The target was the N-terminal region of the type IV pilus assembly protein PilC from Gammaproteobacteria.

Target sequence: MATKQKKSVTYNWQGKDKSGNTSKGKIDAVDLATAKALLRKQGILPKKLAKESSLSLFSDKNAAIKPLDIAYFTRQIATMMRAGVPLLQGMDIVANGVEKTKVKELINDIRSSVNGGQDFAASLEGHPKYFDDLYCSLVSAGEQSGALETMLDRIATYKEKVESLKKK

Starting binder sequence: SSNPLANLTKAQILEFVPFFIEAKAADKADPANEKRLEALIKKHGADPKAAKFFRKVLRLIQKANRRVERLEKAKQ

All structures and binding effects here were computed, and only experiments could confirm them.

The first mutant, L71F, sent computed binding down sharply. In the starting design, which served as the template, Leu71 sat on binder helix 3 against the target's Val162 and Leu165. With phenylalanine there, the binder could not be placed reliably on the target. A rigid aromatic ring may have been too bulky for a spot that suited leucine.

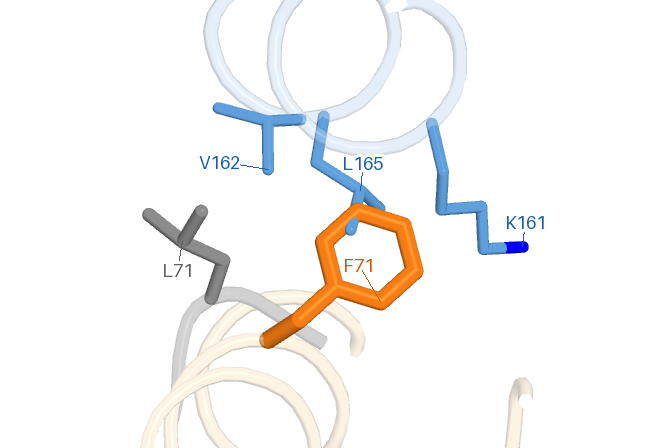
L71F overlaid on the template's pose, with the old side chain in gray, the new one in orange and target residues Lys161, Val162 and Leu165 in blue. Dashes in these pictures mark polar contacts in a single prediction; the discussion ignores those that don't recur across predictions.

L71A was also predicted to be strongly deleterious, and it too left no dependable model of the complex. Alanine was probably too short to reach the target's Val162 and Leu165. Taken together, the two swaps suggested that this position needed a hydrophobic side chain of about leucine's size and shape.

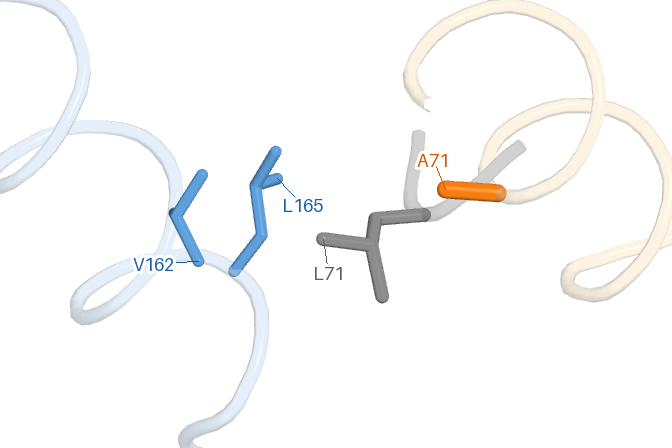
L71A overlaid on the template's pose, beside target residues Val162 and Leu165.

V68L, one turn earlier on helix 3, was predicted to be neutral. Valine lay against the target's Tyr158 and Lys161, and leucine kept both contacts while also reaching Val162. Meanwhile, binder Arg67 lost its hydrogen bond to Tyr158. The gain and the loss may have offset each other, and the template kept its valine.

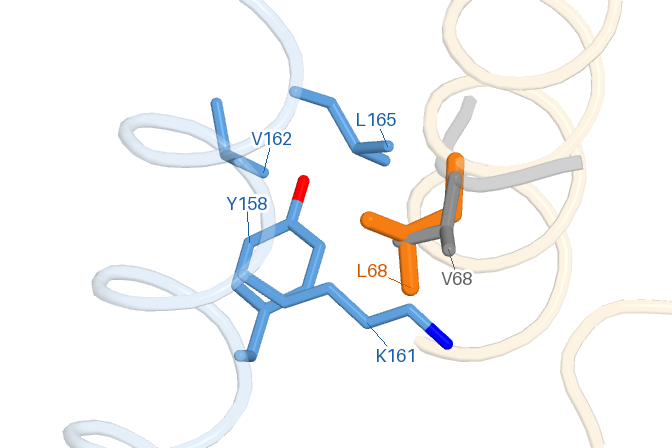
V68L with target residues Tyr158, Lys161, Val162 and Leu165.

On helix 1, F20Y was expected to hurt binding badly. Phe20 rested on the target's Leu138, whereas the tyrosine mutant had no well-defined binding position. Tyrosine differs only by a hydroxyl group, but burying a hydroxyl without a hydrogen bond partner is costly, which may have been the problem on this hydrophobic patch.

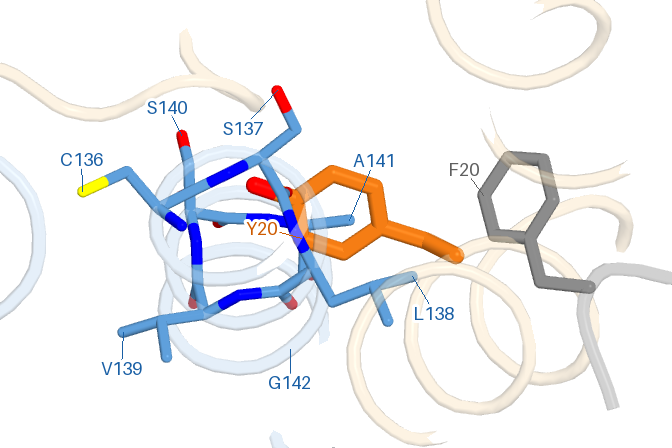
F20Y overlaid on the template's pose, along the target stretch from Cys136 to Gly142.

With F53N, on helix 3, computed binding went down steeply. The phenylalanine ring had covered the target's Ser137 and Ala141, while asparagine made no consistent contact. Elsewhere, binder Asn3 and Leu5 both let go of the target's Gln144, and binder Ile21 moved from Met151 to Tyr158. Small target side chains leave room for a broad ring, and a short polar residue probably could not fill that space.

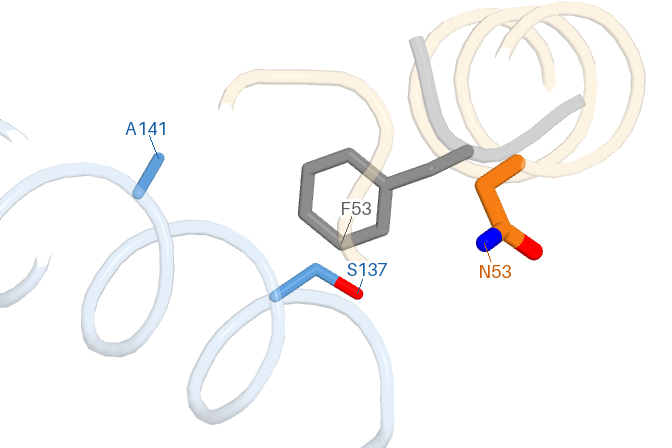
F53N facing target residues Ser137 and Ala141.

I21W, on helix 1, was predicted to impair binding. Isoleucine touched the target's Met151, but tryptophan leaned on Arg154 instead. The large indole may not have fitted where isoleucine did, and its new contact apparently did not make up the difference.

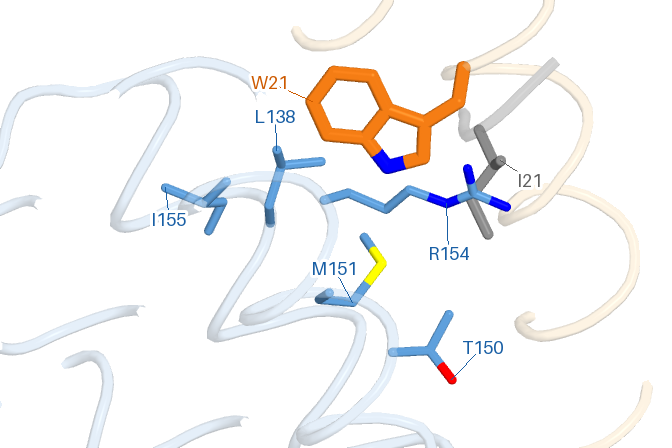
I21W among target residues Leu138, Thr150, Met151, Arg154 and Ile155.

The swap I13H was predicted to be highly deleterious. From helix 1, Ile13 nestled against the target's Ala141, Gln144 and Ser145, and histidine kept only the latter two. Packing was also lost between binder Phe20 and target Leu138, and between binder Lys56 and target Asp133. A flat, polar ring seemed a poor substitute for a branched aliphatic chain, with effects that spread along the interface.

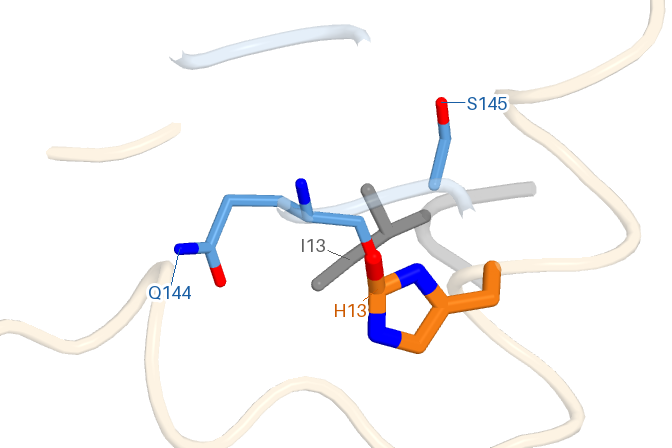
I13H near target residues Gln144 and Ser145, with the template overlaid on the mutant's pose.

E72K drove computed binding far down. Glu72, on helix 3, formed a salt bridge with the target's Lys161 and lay against Leu165. After the swap, no trustworthy bound arrangement emerged. The likely cause was the charge reversal, which would replace an attraction with repulsion between two lysines.

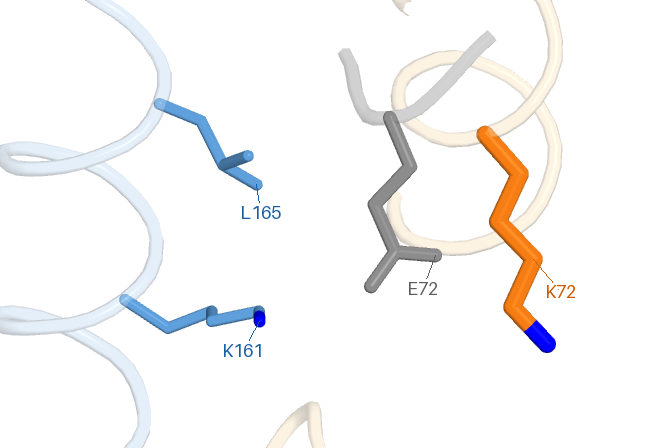
E72K overlaid on the template's pose, next to target residues Lys161 and Leu165.

K75N, near the end of helix 3, was predicted to improve binding. Lysine had simply rested on the target's Leu165, whereas asparagine hydrogen bonded to that residue's backbone and touched Lys168. Binder Asn65 also gained a hydrogen bond to the target's Arg154. Backbone groups near the end of a helix often lack partners, so a short amide may have been well suited to this spot. This mutant became the template.

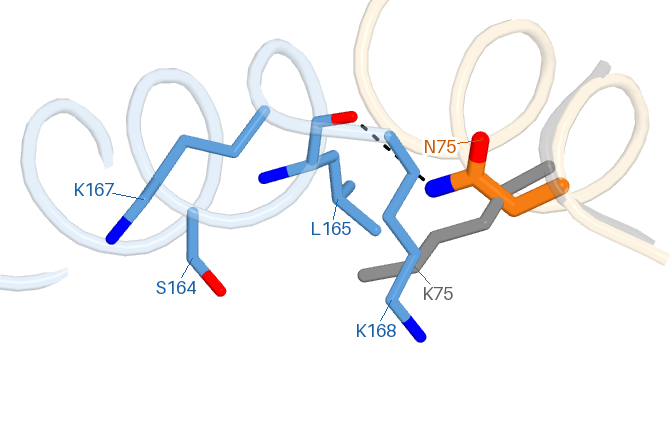
K75N with target residues Ser164, Leu165, Lys167 and Lys168.

Made on the new template, A64I was expected to hurt a great deal. Both alanine and isoleucine contacted the target's Tyr158 from helix 3, so the local contacts did not explain the result. Elsewhere, however, binder Ile21 came off the target's Met151, and binder Asn65 lost its hydrogen bond to Arg154. The extra bulk may have acted as a wedge where alanine had allowed a close approach.

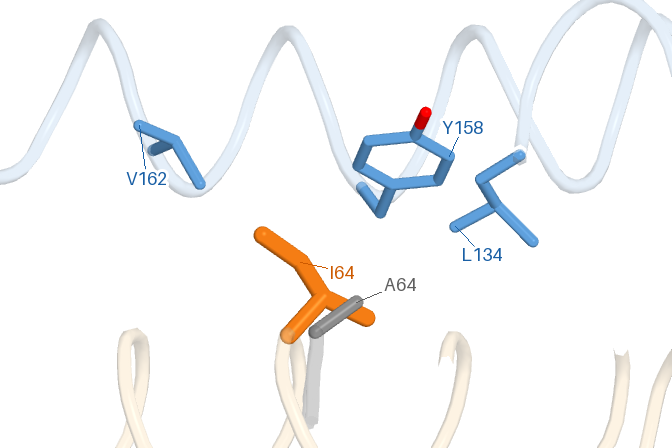
A64I beside target residues Leu134, Tyr158 and Val162.

Computed binding went down heavily with K56E. Lys56, on helix 3, had made a salt bridge to the target's Asp133 and a hydrogen bond to Ser137, and the mutant could not be positioned with any certainty. Glutamate would put a negative charge opposite Asp133, so repulsion was a plausible explanation, as at binder position 72.

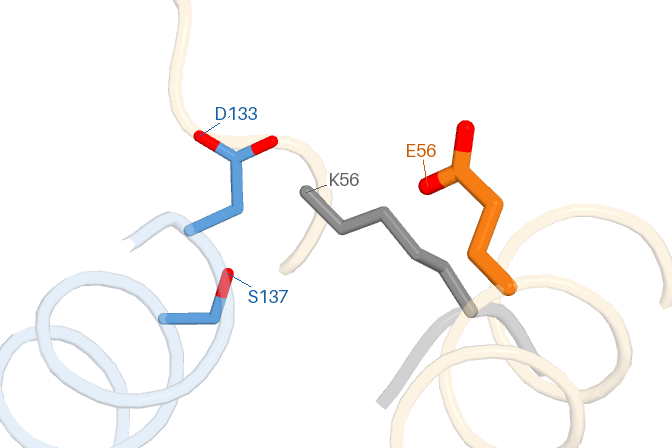
K56E with target residues Asp133 and Ser137.

I61Q, also on helix 3, was predicted to impair binding severely. In this template, Ile61 only grazed the target's Leu134, Leu138 and Arg154, yet glutamine left the complex without a reliable structure. Such light contacts did not account for so large an effect. Perhaps a polar amide was unwelcome near the two leucines, or it disturbed the binder's own packing.

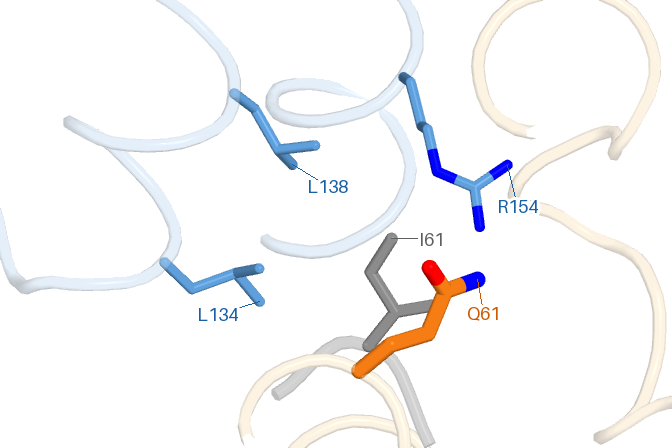
I61Q near target residues Leu134, Leu138 and Arg154.

In the binder's N-terminal loop, L5A was predicted to be very deleterious. Leucine lay against the target's Gln144, while alanine merely brushed Ser140 and Gln144. Binder Asn3 and Ile13 lost their hold on Gln144, and Leu14 lost Ser145. New contacts appeared from binder Ile13, Val17 and Phe20 to target Met151, Arg154 and Leu134, respectively. This pattern suggested that helix 1 had shifted, and that Leu5 normally helped to seat it.

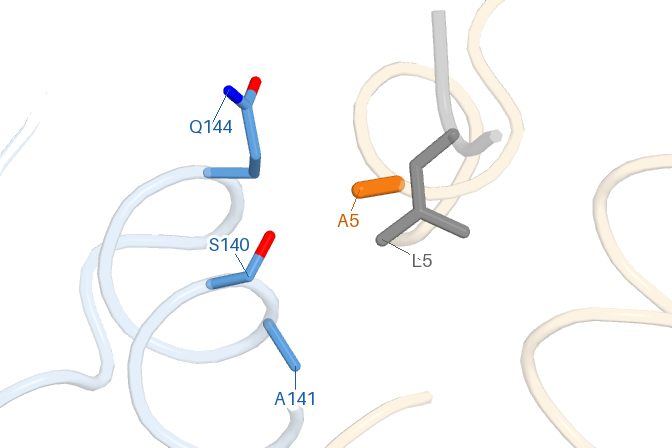
L5A with target residues Ser140, Ala141 and Gln144.

With K24L, on helix 1, computed binding went up sharply. Lysine had no persistent contact with the target, but leucine settled against Arg154 and Tyr158. Binder Ala25 also reached Arg154, Asp27 formed a salt bridge with the target's Lys161, and Leu71 picked up Lys166. In exchange, binder Phe20, Ile21 and Phe53 lost contact with target Leu138, Met151 and Ala141, respectively.

A tyrosine ring and the aliphatic stem of an arginine offer a good surface for leucine, and removing a positive charge near Arg154 may have helped as well. This mutant, carrying K24L/K75N, became the template.

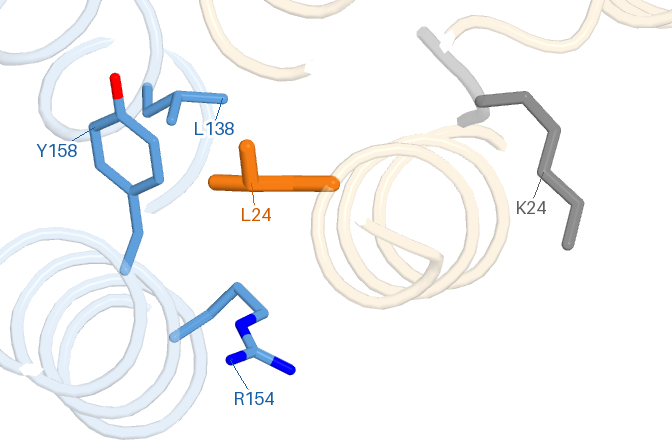
K24L near target residues Leu138, Arg154 and Tyr158, with the preceding template overlaid on the mutant's pose.

K10E left computed binding essentially unchanged. Lysine and glutamate both touched the target's Ser145 from the start of helix 1. Unlike the reversals at binder positions 56 and 72, this one faced an uncharged partner and broke no salt bridge to the target, which probably explained the tolerance. The template kept Lys10.

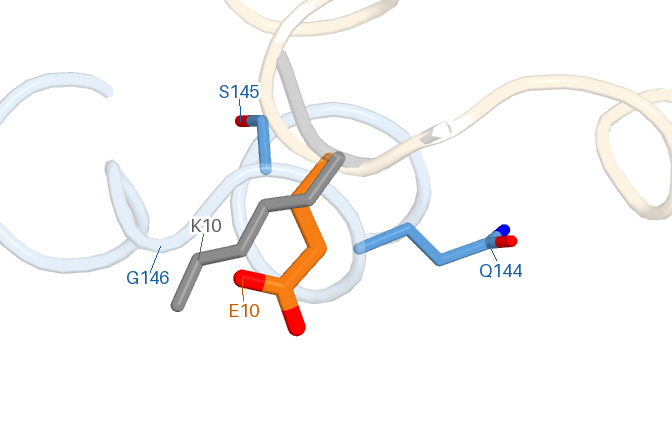
K10E beside target residues Gln144, Ser145 and Gly146.

The mutant I61V was predicted to be neutral and was not carried forward. Isoleucine made glancing contact with the target's Leu134 and Leu138, and valine with Leu134 alone. Set beside I61Q, which was made on an earlier template, this suggested that hydrophobic character mattered more here than exact size.

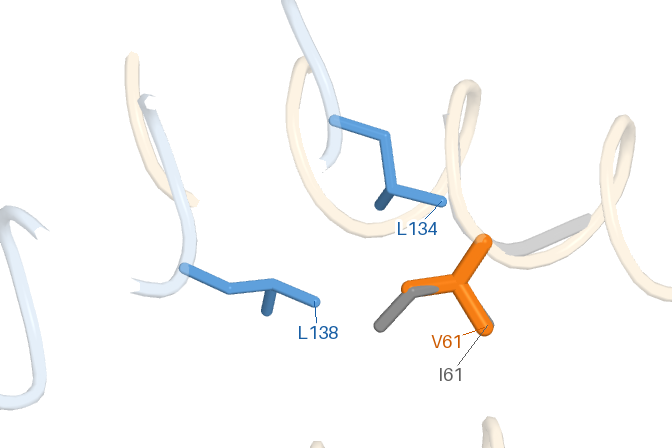
I61V with target residues Leu134 and Leu138.

I13V was expected neither to help nor to hurt. Valine kept isoleucine's contacts with the target's Ala141, Gln144 and Ser145. Since histidine had lost Ala141 and fared far worse, the site appeared to prefer a branched aliphatic side chain while tolerating one carbon fewer. Ile13 stayed in the template.

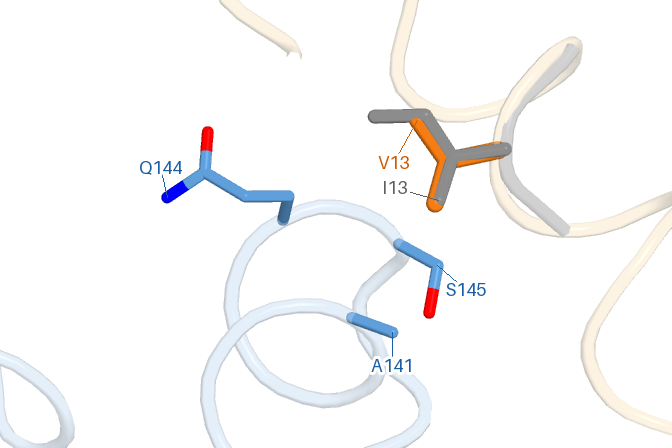
I13V facing target residues Ala141, Gln144 and Ser145.

For N3K, in the N-terminal loop, computed binding stayed about level. Asparagine's hydrogen bond to the target's Gln144 gave way to a salt bridge between lysine and the target's Asp119. One polar interaction seemed to be worth about as much as the other, and the swap was not kept.

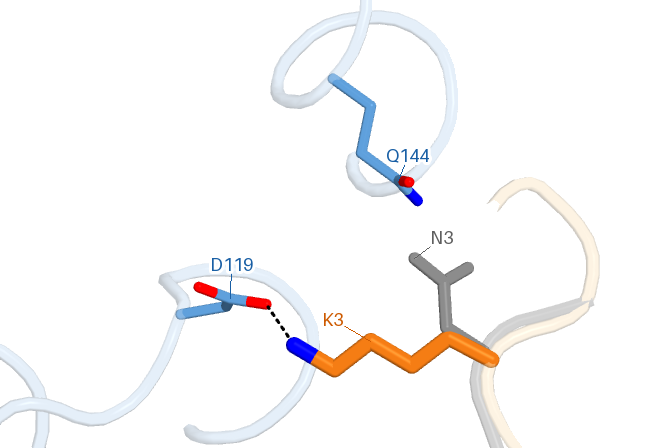
N3K with target residues Asp119 and Gln144.

The best design overall was K24L/K75N, with a confidently modelled interface and predicted binding far better than that of the starting design.

Final binder sequence: SSNPLANLTKAQILEFVPFFIEALAADKADPANEKRLEALIKKHGADPKAAKFFRKVLRLIQKANRRVERLEKANQ

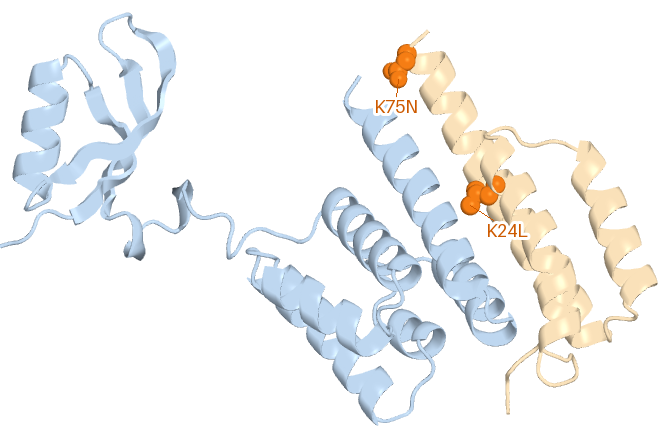
The final complex, with the target in pale blue, the binder in pale orange and the side chains that differ from the start, Leu24 and Asn75, as orange spheres.

Against this target, the predictions favored a binder that presented well-fitted hydrophobic side chains from helices 1 and 3. On helix 1, that meant leucine at position 24 against the target's Arg154 and Tyr158, isoleucine or valine at 13 against Ala141, Gln144 and Ser145, and isoleucine over tryptophan at 21, with Leu5 in the preceding loop resting on Gln144. On helix 3, it meant phenylalanine at 53 over the target's Ser137, a small alanine at 64 against Tyr158, and leucine at 71 against Val162 and Leu165. Binder positions 20 and 61 did best when nonpolar, even though neither made firm target contact in the final model.

Around this packing, the predictions favored matched polar partners: binder Lys56 with the target's Asp133, binder Glu72 with Lys161, and binder Asn75 with the backbone of Leu165. Binder positions 3, 10 and 68 tolerated the alternatives tried. The changes to avoid were reversing the charge at 56 or 72, adding polarity at 13, 20, 53 or 61, adding bulk at 21, 64 or 71, and trimming the leucine at 5 or 71 to alanine.